# Shaping a nanobody against the ATP synthase epsilon chain

The target is a bacterial ATP synthase epsilon chain: MADKINLEIITPVKVVLNTEVDEVAAPGALGEFGVLPGHVPFITTLNPGLVKYTEGTDEKSLFISGGLFNVDGDNAKIITESAELPSDIDSSEANQQVEDIQKLIDGFEGSKKELAELNKKLKIAEAKVEAS

The starting binder is a nanobody: QVQLQESGGGLVQPGGSLRLSCAASGRISGDYGMSWFRQAPGKEREFVAVAFSIGDLTFYADSVQGRFTVSRDDAKNTVYLQMNSLKPEDTAVYYCAIWLLGGSGYLPDYWGQGTQVTVSS

Predicted structure:
Amino acid sequence: MADKINLEIITPVKVVLNTEVDEVAAPGALGEFGVLPGHVPFITTLNPGLVKYTEGTDEKSLFISGGLFNVDGDNAKIITESAELPSDIDSSEANQQVEDIQKLIDGFEGSKKELAELNKKLKIAEAKVEAS
Amino acid sequence: QVQLQESGGGLVQPGGSLRLSCAASGRISGDYGMSWFRQAPGKEREFVAVAFSIGDLTFYADSVQGRFTVSRDDAKNTVYLQMNSLKPEDTAVYYCAIWLLGGSGYLPDYWGQGTQVTVSS
Repeated sequence: MADKINLEIITPVKVVLNTEVDEVAAPGALGEFGVLPGHVPFITTLNPGLVKYTEGTDEKSLFISGGLFNVDGDNAKIITESAELPSDIDSSEANQQVEDIQKLIDGFEGSKKELAELNKKLKIAEAKVEAS
Repeated sequence: QVQLQESGGGLVQPGGSLRLSCAASGRISGDYGMSWFRQAPGKEREFVAVAFSIGDLTFYADSVQGRFTVSRDDAKNTVYLQMNSLKPEDTAVYYCAIWLLGGSGYLPDYWGQGTQVTVSS
């Protein structure tokens, strides 16, 4: 039985986290899921939300803007556009973003792709409110 | 071994459009992302967009969001970058790159040679 998972959380421009953890939980499309050492290989998409991980007795977390999760044995990798500490999230700003984006969606007259981009931004802002 | 070949660069006026292509030769084992980076003179190479082989997942740099669209043709192992509403600040050498999801790090594992895009009146 493996003792640890190597967890990487990365953006296209840098490594945000690279550490050994006891377990990791991530915001999957159908809900939060957890991974322990020795997990079978799989890959899935992630919703915006908190990635939670345990180092010894400490539970830590990072907010991600959605992305990909890949695990193979003891190696877990999350690829995301952005990651930030929950303590760095401005809940007042996140709530304002929800209101602003909703107004844009309510009055939306553009393309299907533009609407999808607004909905993606709304999901991220809503998840930031929940994480803060 | 994987080789990447970009095409479609050129000179375009502000507000114009270009479509870049990048074809991968060779076999890519497992899941991966096909991405675009760019490098303007005197600046560091920066991320532009990526399309992953799973979930139809795409990511964009803030500076190009809404103007550029990345897409893949899996049958041809080709990624495209549709660039609309081009601005002078989009002038750069554009590179295609592949991230292997089982690869060794956060940087792309394979790089192309680049194609020049120049936005100028």

The site centers on target strands carrying the hydrophobic I10, I43, L68 and I79, bordered by P12, the charged E8, K77 and E81, and a helical region rich in lysine. Numbering runs sequentially along each chain and follows no antibody scheme.

All structures and binding outcomes here come from computation, and none is a measurement. Each design is compared with the parent sequence, meaning the best one so far.

## The edge near the target's T45 and I43

What happens if we change G to T at position 55, in the binder's CDR2? The modelled interaction gets weaker. G55 only grazes the target's T45, and with threonine the complex has no reliable pose. Glycine may allow a tight turn that a branched side chain resists.

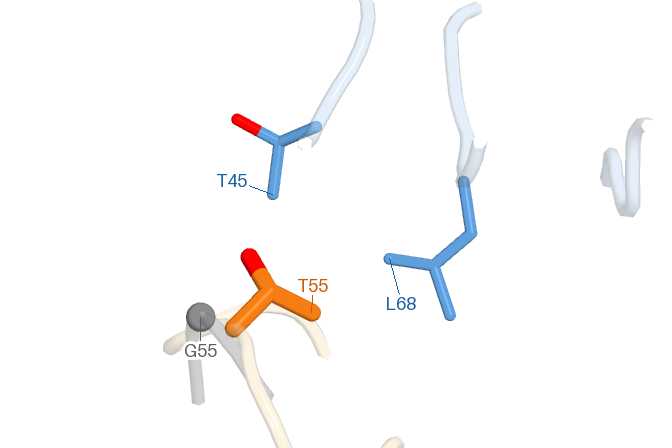
G to T at position 55, overlaid on the parent's pose near target T45 and L68, with the old side chain gray, the new one orange and target residues blue. Here and below, any dashes link polar atoms that lie close in one sampled model; the description keeps to bonds found in a majority of the models.

How about D to R at position 31, in CDR1? This design comes out far ahead in the prediction and becomes the parent sequence. Both side chains rest against the target's I43, so the contacts do not explain the gain. Arginine's long carbon stem may simply suit an isoleucine neighbor better than a short acid does.

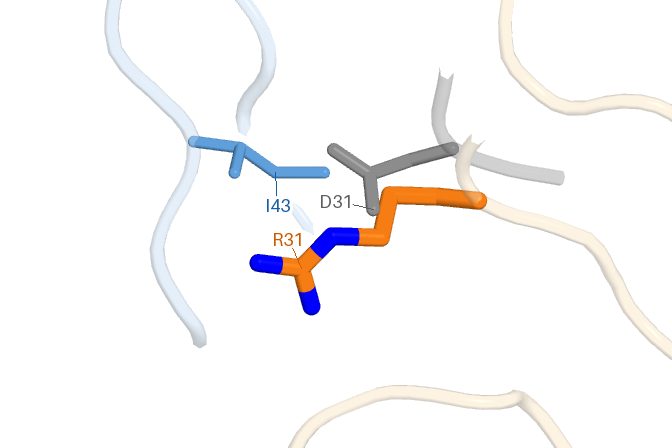
D to R at position 31, beside target I43.

## CDR3 and CDR1 along the target's strands

Now take L to Y at position 101, in CDR3: what follows? The change is expected to hurt badly. In the parent, L101 leans on the target's I79 and hydrogen-bonds through its backbone to K77. Tyrosine leaves the binder without a dependable placement, perhaps because its rigid ring needs more room.

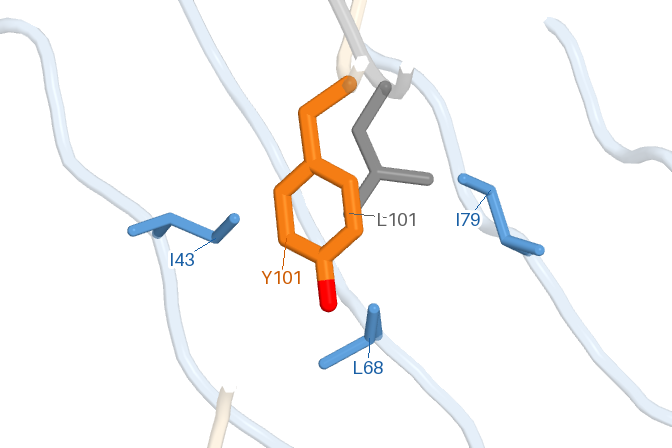
L to Y at position 101, overlaid on the parent's pose among target I43, L68 and I79.

What does G to S at position 103 do, further along CDR3? The predicted effect is neutral, and the parent keeps its glycine. Either residue makes a backbone hydrogen bond to the target's K77, so the small added side chain apparently neither disturbs it nor contributes much.

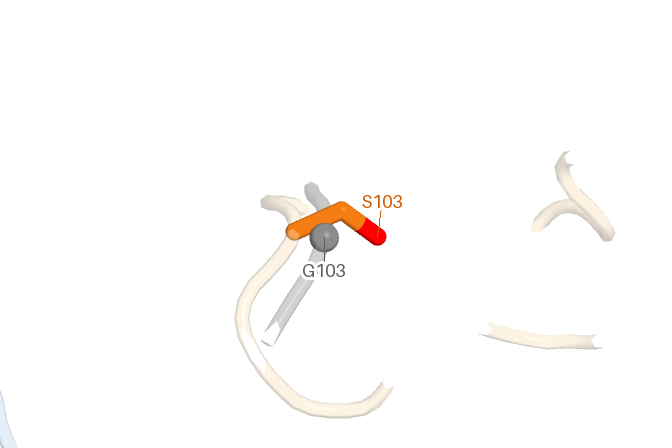
G to S at position 103, with no target residue near enough to draw.

Back in CDR1, how does R to V at position 31 fare? It is strongly disfavored by the calculation. Valine loses steady contact with the target's I43, and the binder's L101 lets go of K77 and I79. New contacts do not compensate: binder Y32 meets L68 and I79, and binder T69 hydrogen-bonds to K113. Arginine's advantage therefore seems to involve its reach or positive charge, beyond just removing an acid. R31 stays.

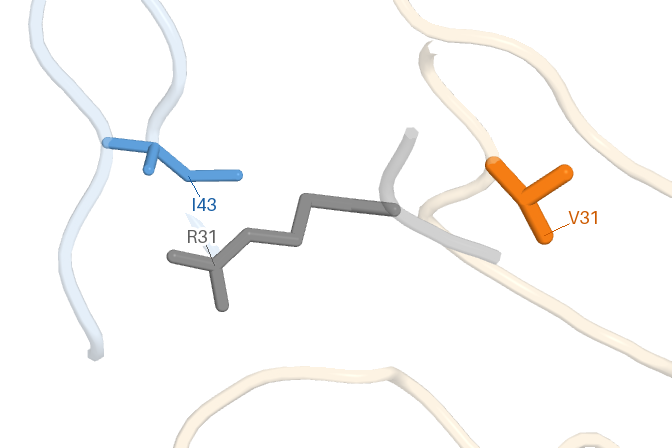
R to V at position 31, beside target I43.

And G to P at position 105, in CDR3? The modelled interaction is about as strong as before, and the change is not kept. Glycine only skims the target's E8, I10 and K77. Proline settles against I10, but the binder's L101 comes off I79, so gain and loss may cancel.

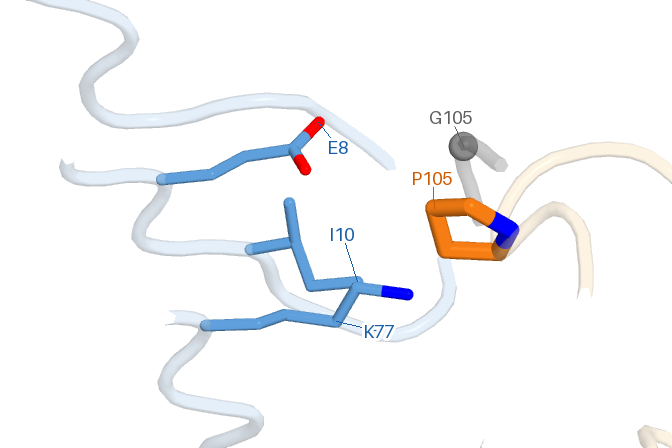
G to P at position 105, with target E8, I10 and K77.

## CDR2 and the surface around the target's L68

What would you expect from L to S at position 57, in CDR2? The predicted effect is strongly negative. Leucine covers the target's G67 and L68, while the serine design finds no convincing pose. A small polar group probably leaves this nonpolar patch uncovered.

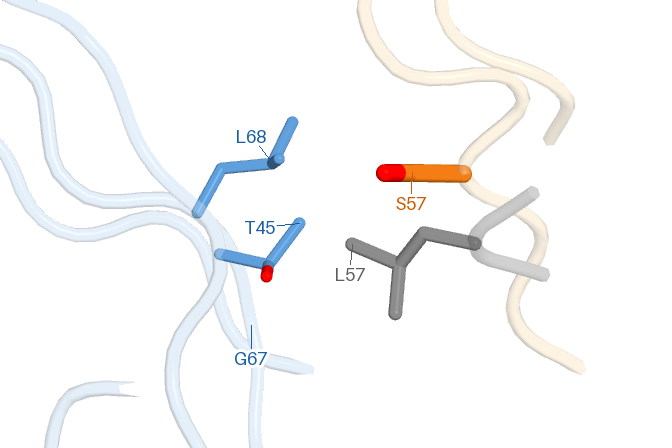
L to S at position 57, with target T45, G67 and L68.

What about G to R at position 55? This design falls far behind in the prediction. The glancing contact between glycine and the target's T45 gives way to an uncertain complex. Since threonine and arginine differ so much, their shared setback suggests that the loop needs glycine's smallness or backbone freedom.

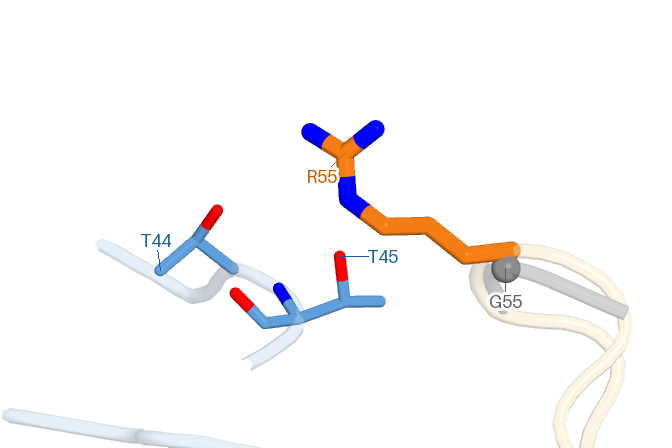
G to R at position 55, overlaid on the parent's pose near target T44 and T45.

How does L to A at position 57 turn out? The modelled interaction gets much weaker. Where leucine lies over the target's G67 and L68, alanine supports no trustworthy arrangement. Being nonpolar seems insufficient without enough bulk to reach the surface.

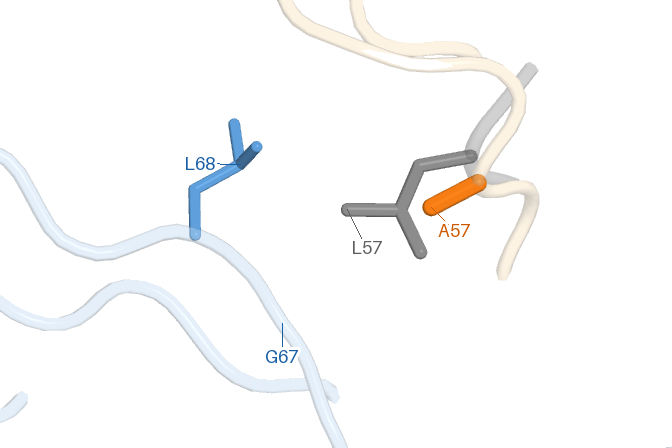
L to A at position 57, overlaid on the parent's pose near target G67 and L68.

Staying in CDR2, what comes of F to L at position 59? It is expected to hurt a great deal. F59 spans the target's P12, G67, I79, T80 and E81, and with leucine the docking becomes uncertain. A smaller aliphatic group probably cannot cover what the broad, flat ring does.

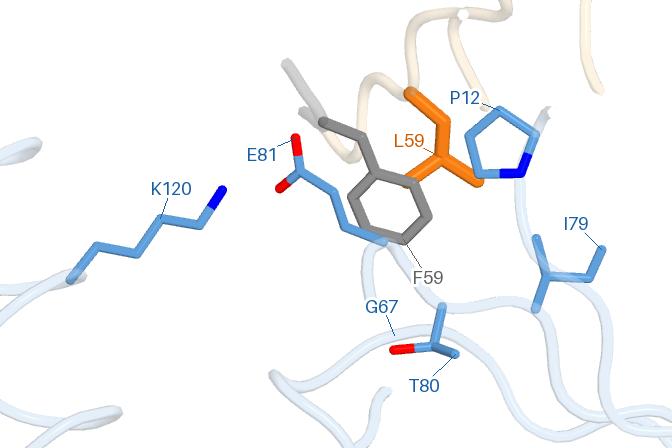
F to L at position 59, with target P12, G67, I79, T80, E81 and K120.

Suppose we try L to K at position 57: what then? The calculation disfavors it heavily. Leucine's fit against the target's G67 and L68 is replaced by no well-defined pose. Lysine has length, but its flexibility and charged tip likely suit this greasy spot poorly.

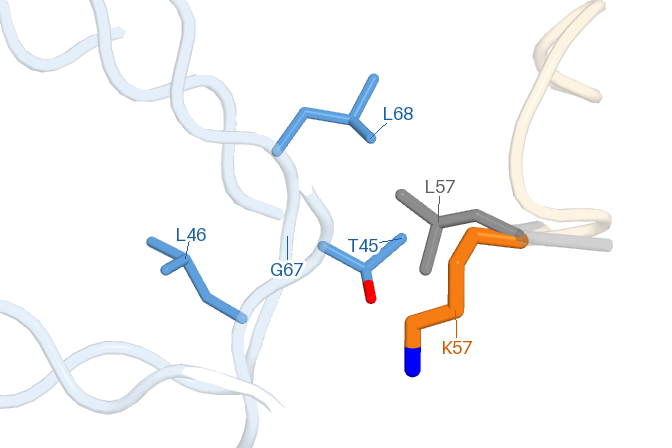
L to K at position 57, overlaid on the parent's pose near target T45, L46, G67 and L68.

Where does F to R at position 59 leave us? Far behind the parent in the prediction. Arginine could in principle pair with the target's E81, yet no credible complex emerges. As with leucine, the likely cost is losing the aromatic ring that reaches from P12 to I79 and its neighbors.

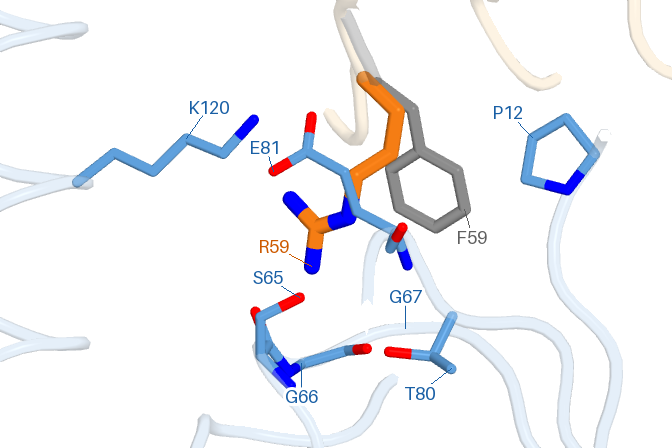
F to R at position 59, overlaid on the parent's pose near target P12, G67, T80, E81 and K120.

What is the effect of I to M at position 54, also in CDR2? The predicted effect is sharply negative. Isoleucine bridges the target's I43 and L68, whereas the methionine design cannot be placed with confidence. Both are hydrophobic, so the compact, branched shape may be what counts.

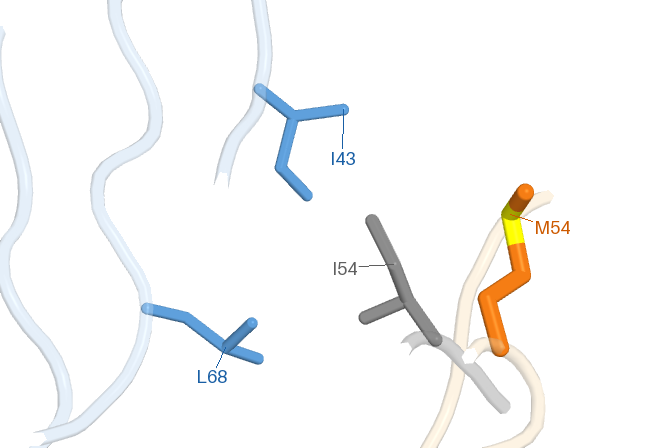
I to M at position 54, overlaid on the parent's pose near target I43 and L68.

And what of L to V at position 57? This change is expected to help, and it enters the parent sequence. Valine keeps the target's L68 but gives up G67. Elsewhere, binder F47 leaves V13 and binder L101 loses its hydrogen bond to K77. These losses cannot explain an improvement. Taken with serine, alanine and lysine, however, the result suggests a preference for a branched hydrophobe, with valine large enough.

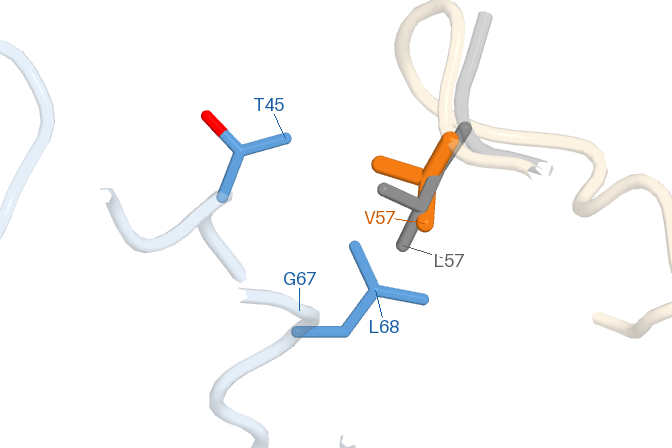
L to V at position 57, with target T45, G67 and L68.

## CDR3 near the target's K77 and I79

What happens with L to Y at position 100, in CDR3? The modelled interaction weakens greatly. L100 hardly meets the target, only brushing K77, yet tyrosine leaves the pose in doubt. The leucine may matter mainly for holding its own loop in shape.

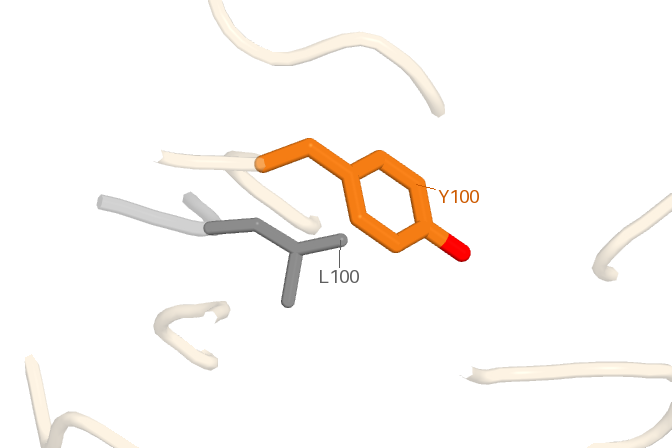
L to Y at position 100, with no target residue near enough to draw.

Next door, how does W to L at position 99 do? It is favored by the calculation and joins the parent sequence. Tryptophan presses on the target's P12 and I79, while leucine makes no consistent target contact. The binder's F47, though, regains V13. Removing the bulky ring may let the surrounding residues seat better.

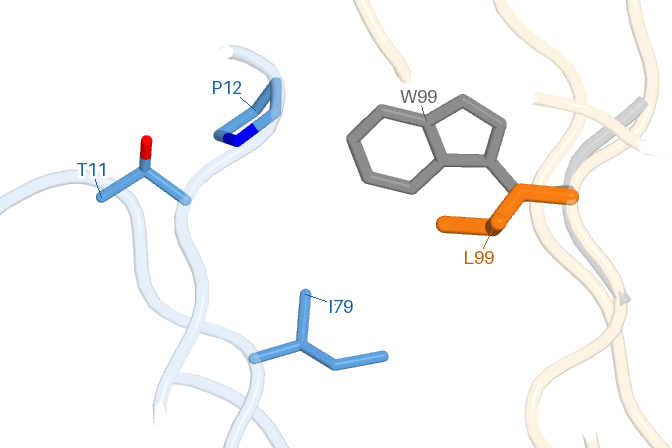
W to L at position 99, with target T11, P12 and I79.

What does L to R at position 100 bring? The design comes out far behind in the prediction. Both residues merely brush the target's K77, so contacts offer little explanation. Charge repulsion is possible, but uncharged tyrosine also does badly, which points toward a structural role for leucine.

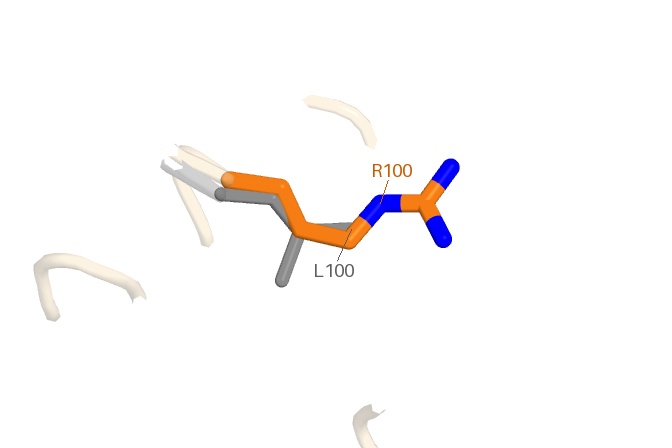
L to R at position 100, with no target residue near enough to draw.

How about G to H at position 103? The predicted effect is large and negative. Glycine's backbone hydrogen bond to the target's K77 disappears, and histidine makes only a faint contact there. Serine preserves that bond, so the larger ring probably pushes the loop out of position.

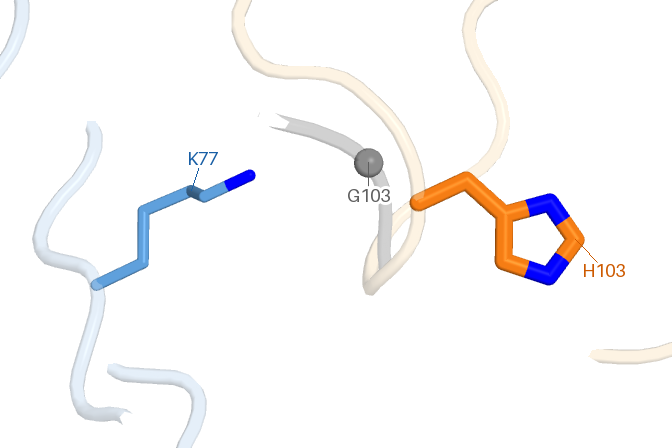
G to H at position 103, beside target K77.

## The whole interface

The best design combines D to R at position 31, L to V at position 57 and W to L at position 99: QVQLQESGGGLVQPGGSLRLSCAASGRISGRYGMSWFRQAPGKEREFVAVAFSIGDVTFYADSVQGRFTVSRDDAKNTVYLQMNSLKPEDTAVYYCAILLLGGSGYLPDYWGQGTQVTVSS

It comes out far ahead of the starting nanobody in the prediction, with a confidently modelled interface.

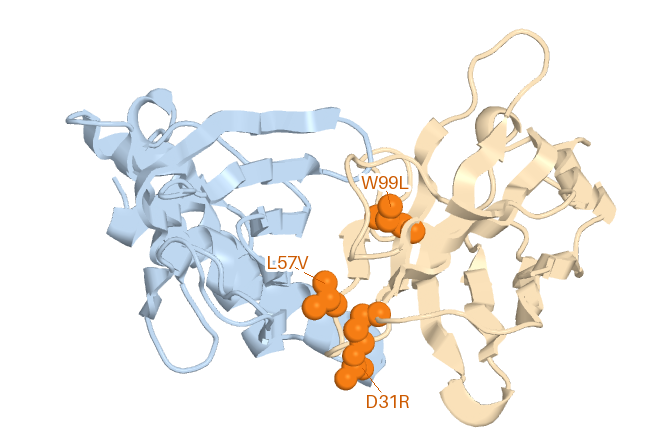
The final complex, with the target pale blue, the binder pale orange and the side chains that differ from the start as orange spheres.

What does this target want from a binder? The predictions favor a closely fitted hydrophobic center. The binder's I54 and V57 supply branched side chains against the target's L68, with I54 also reaching I43. Aromatic F59 covers the patch from P12 to E81, and L101 meets I79. At the edge, long, basic R31 is preferred beside I43. The binder's F47, F52 and Y106 add further aromatic contacts, though these positions are untested.

Backbone hydrogen bonds surround that center: binder T58 to target K120, Y60 to E81, G103 to K77, and G105 to E8 and K77. The calculations favor glycine at binder position 55, a small residue at 103, and leucine at 99 and 100, while 105 accepts glycine or proline.

They argue against tiny or charged side chains at binder position 57, methionine at 54, losing the ring at 59, aspartate or valine at 31, and larger side chains at 100 or 101. Here, the predictions reward fit more than added contacts.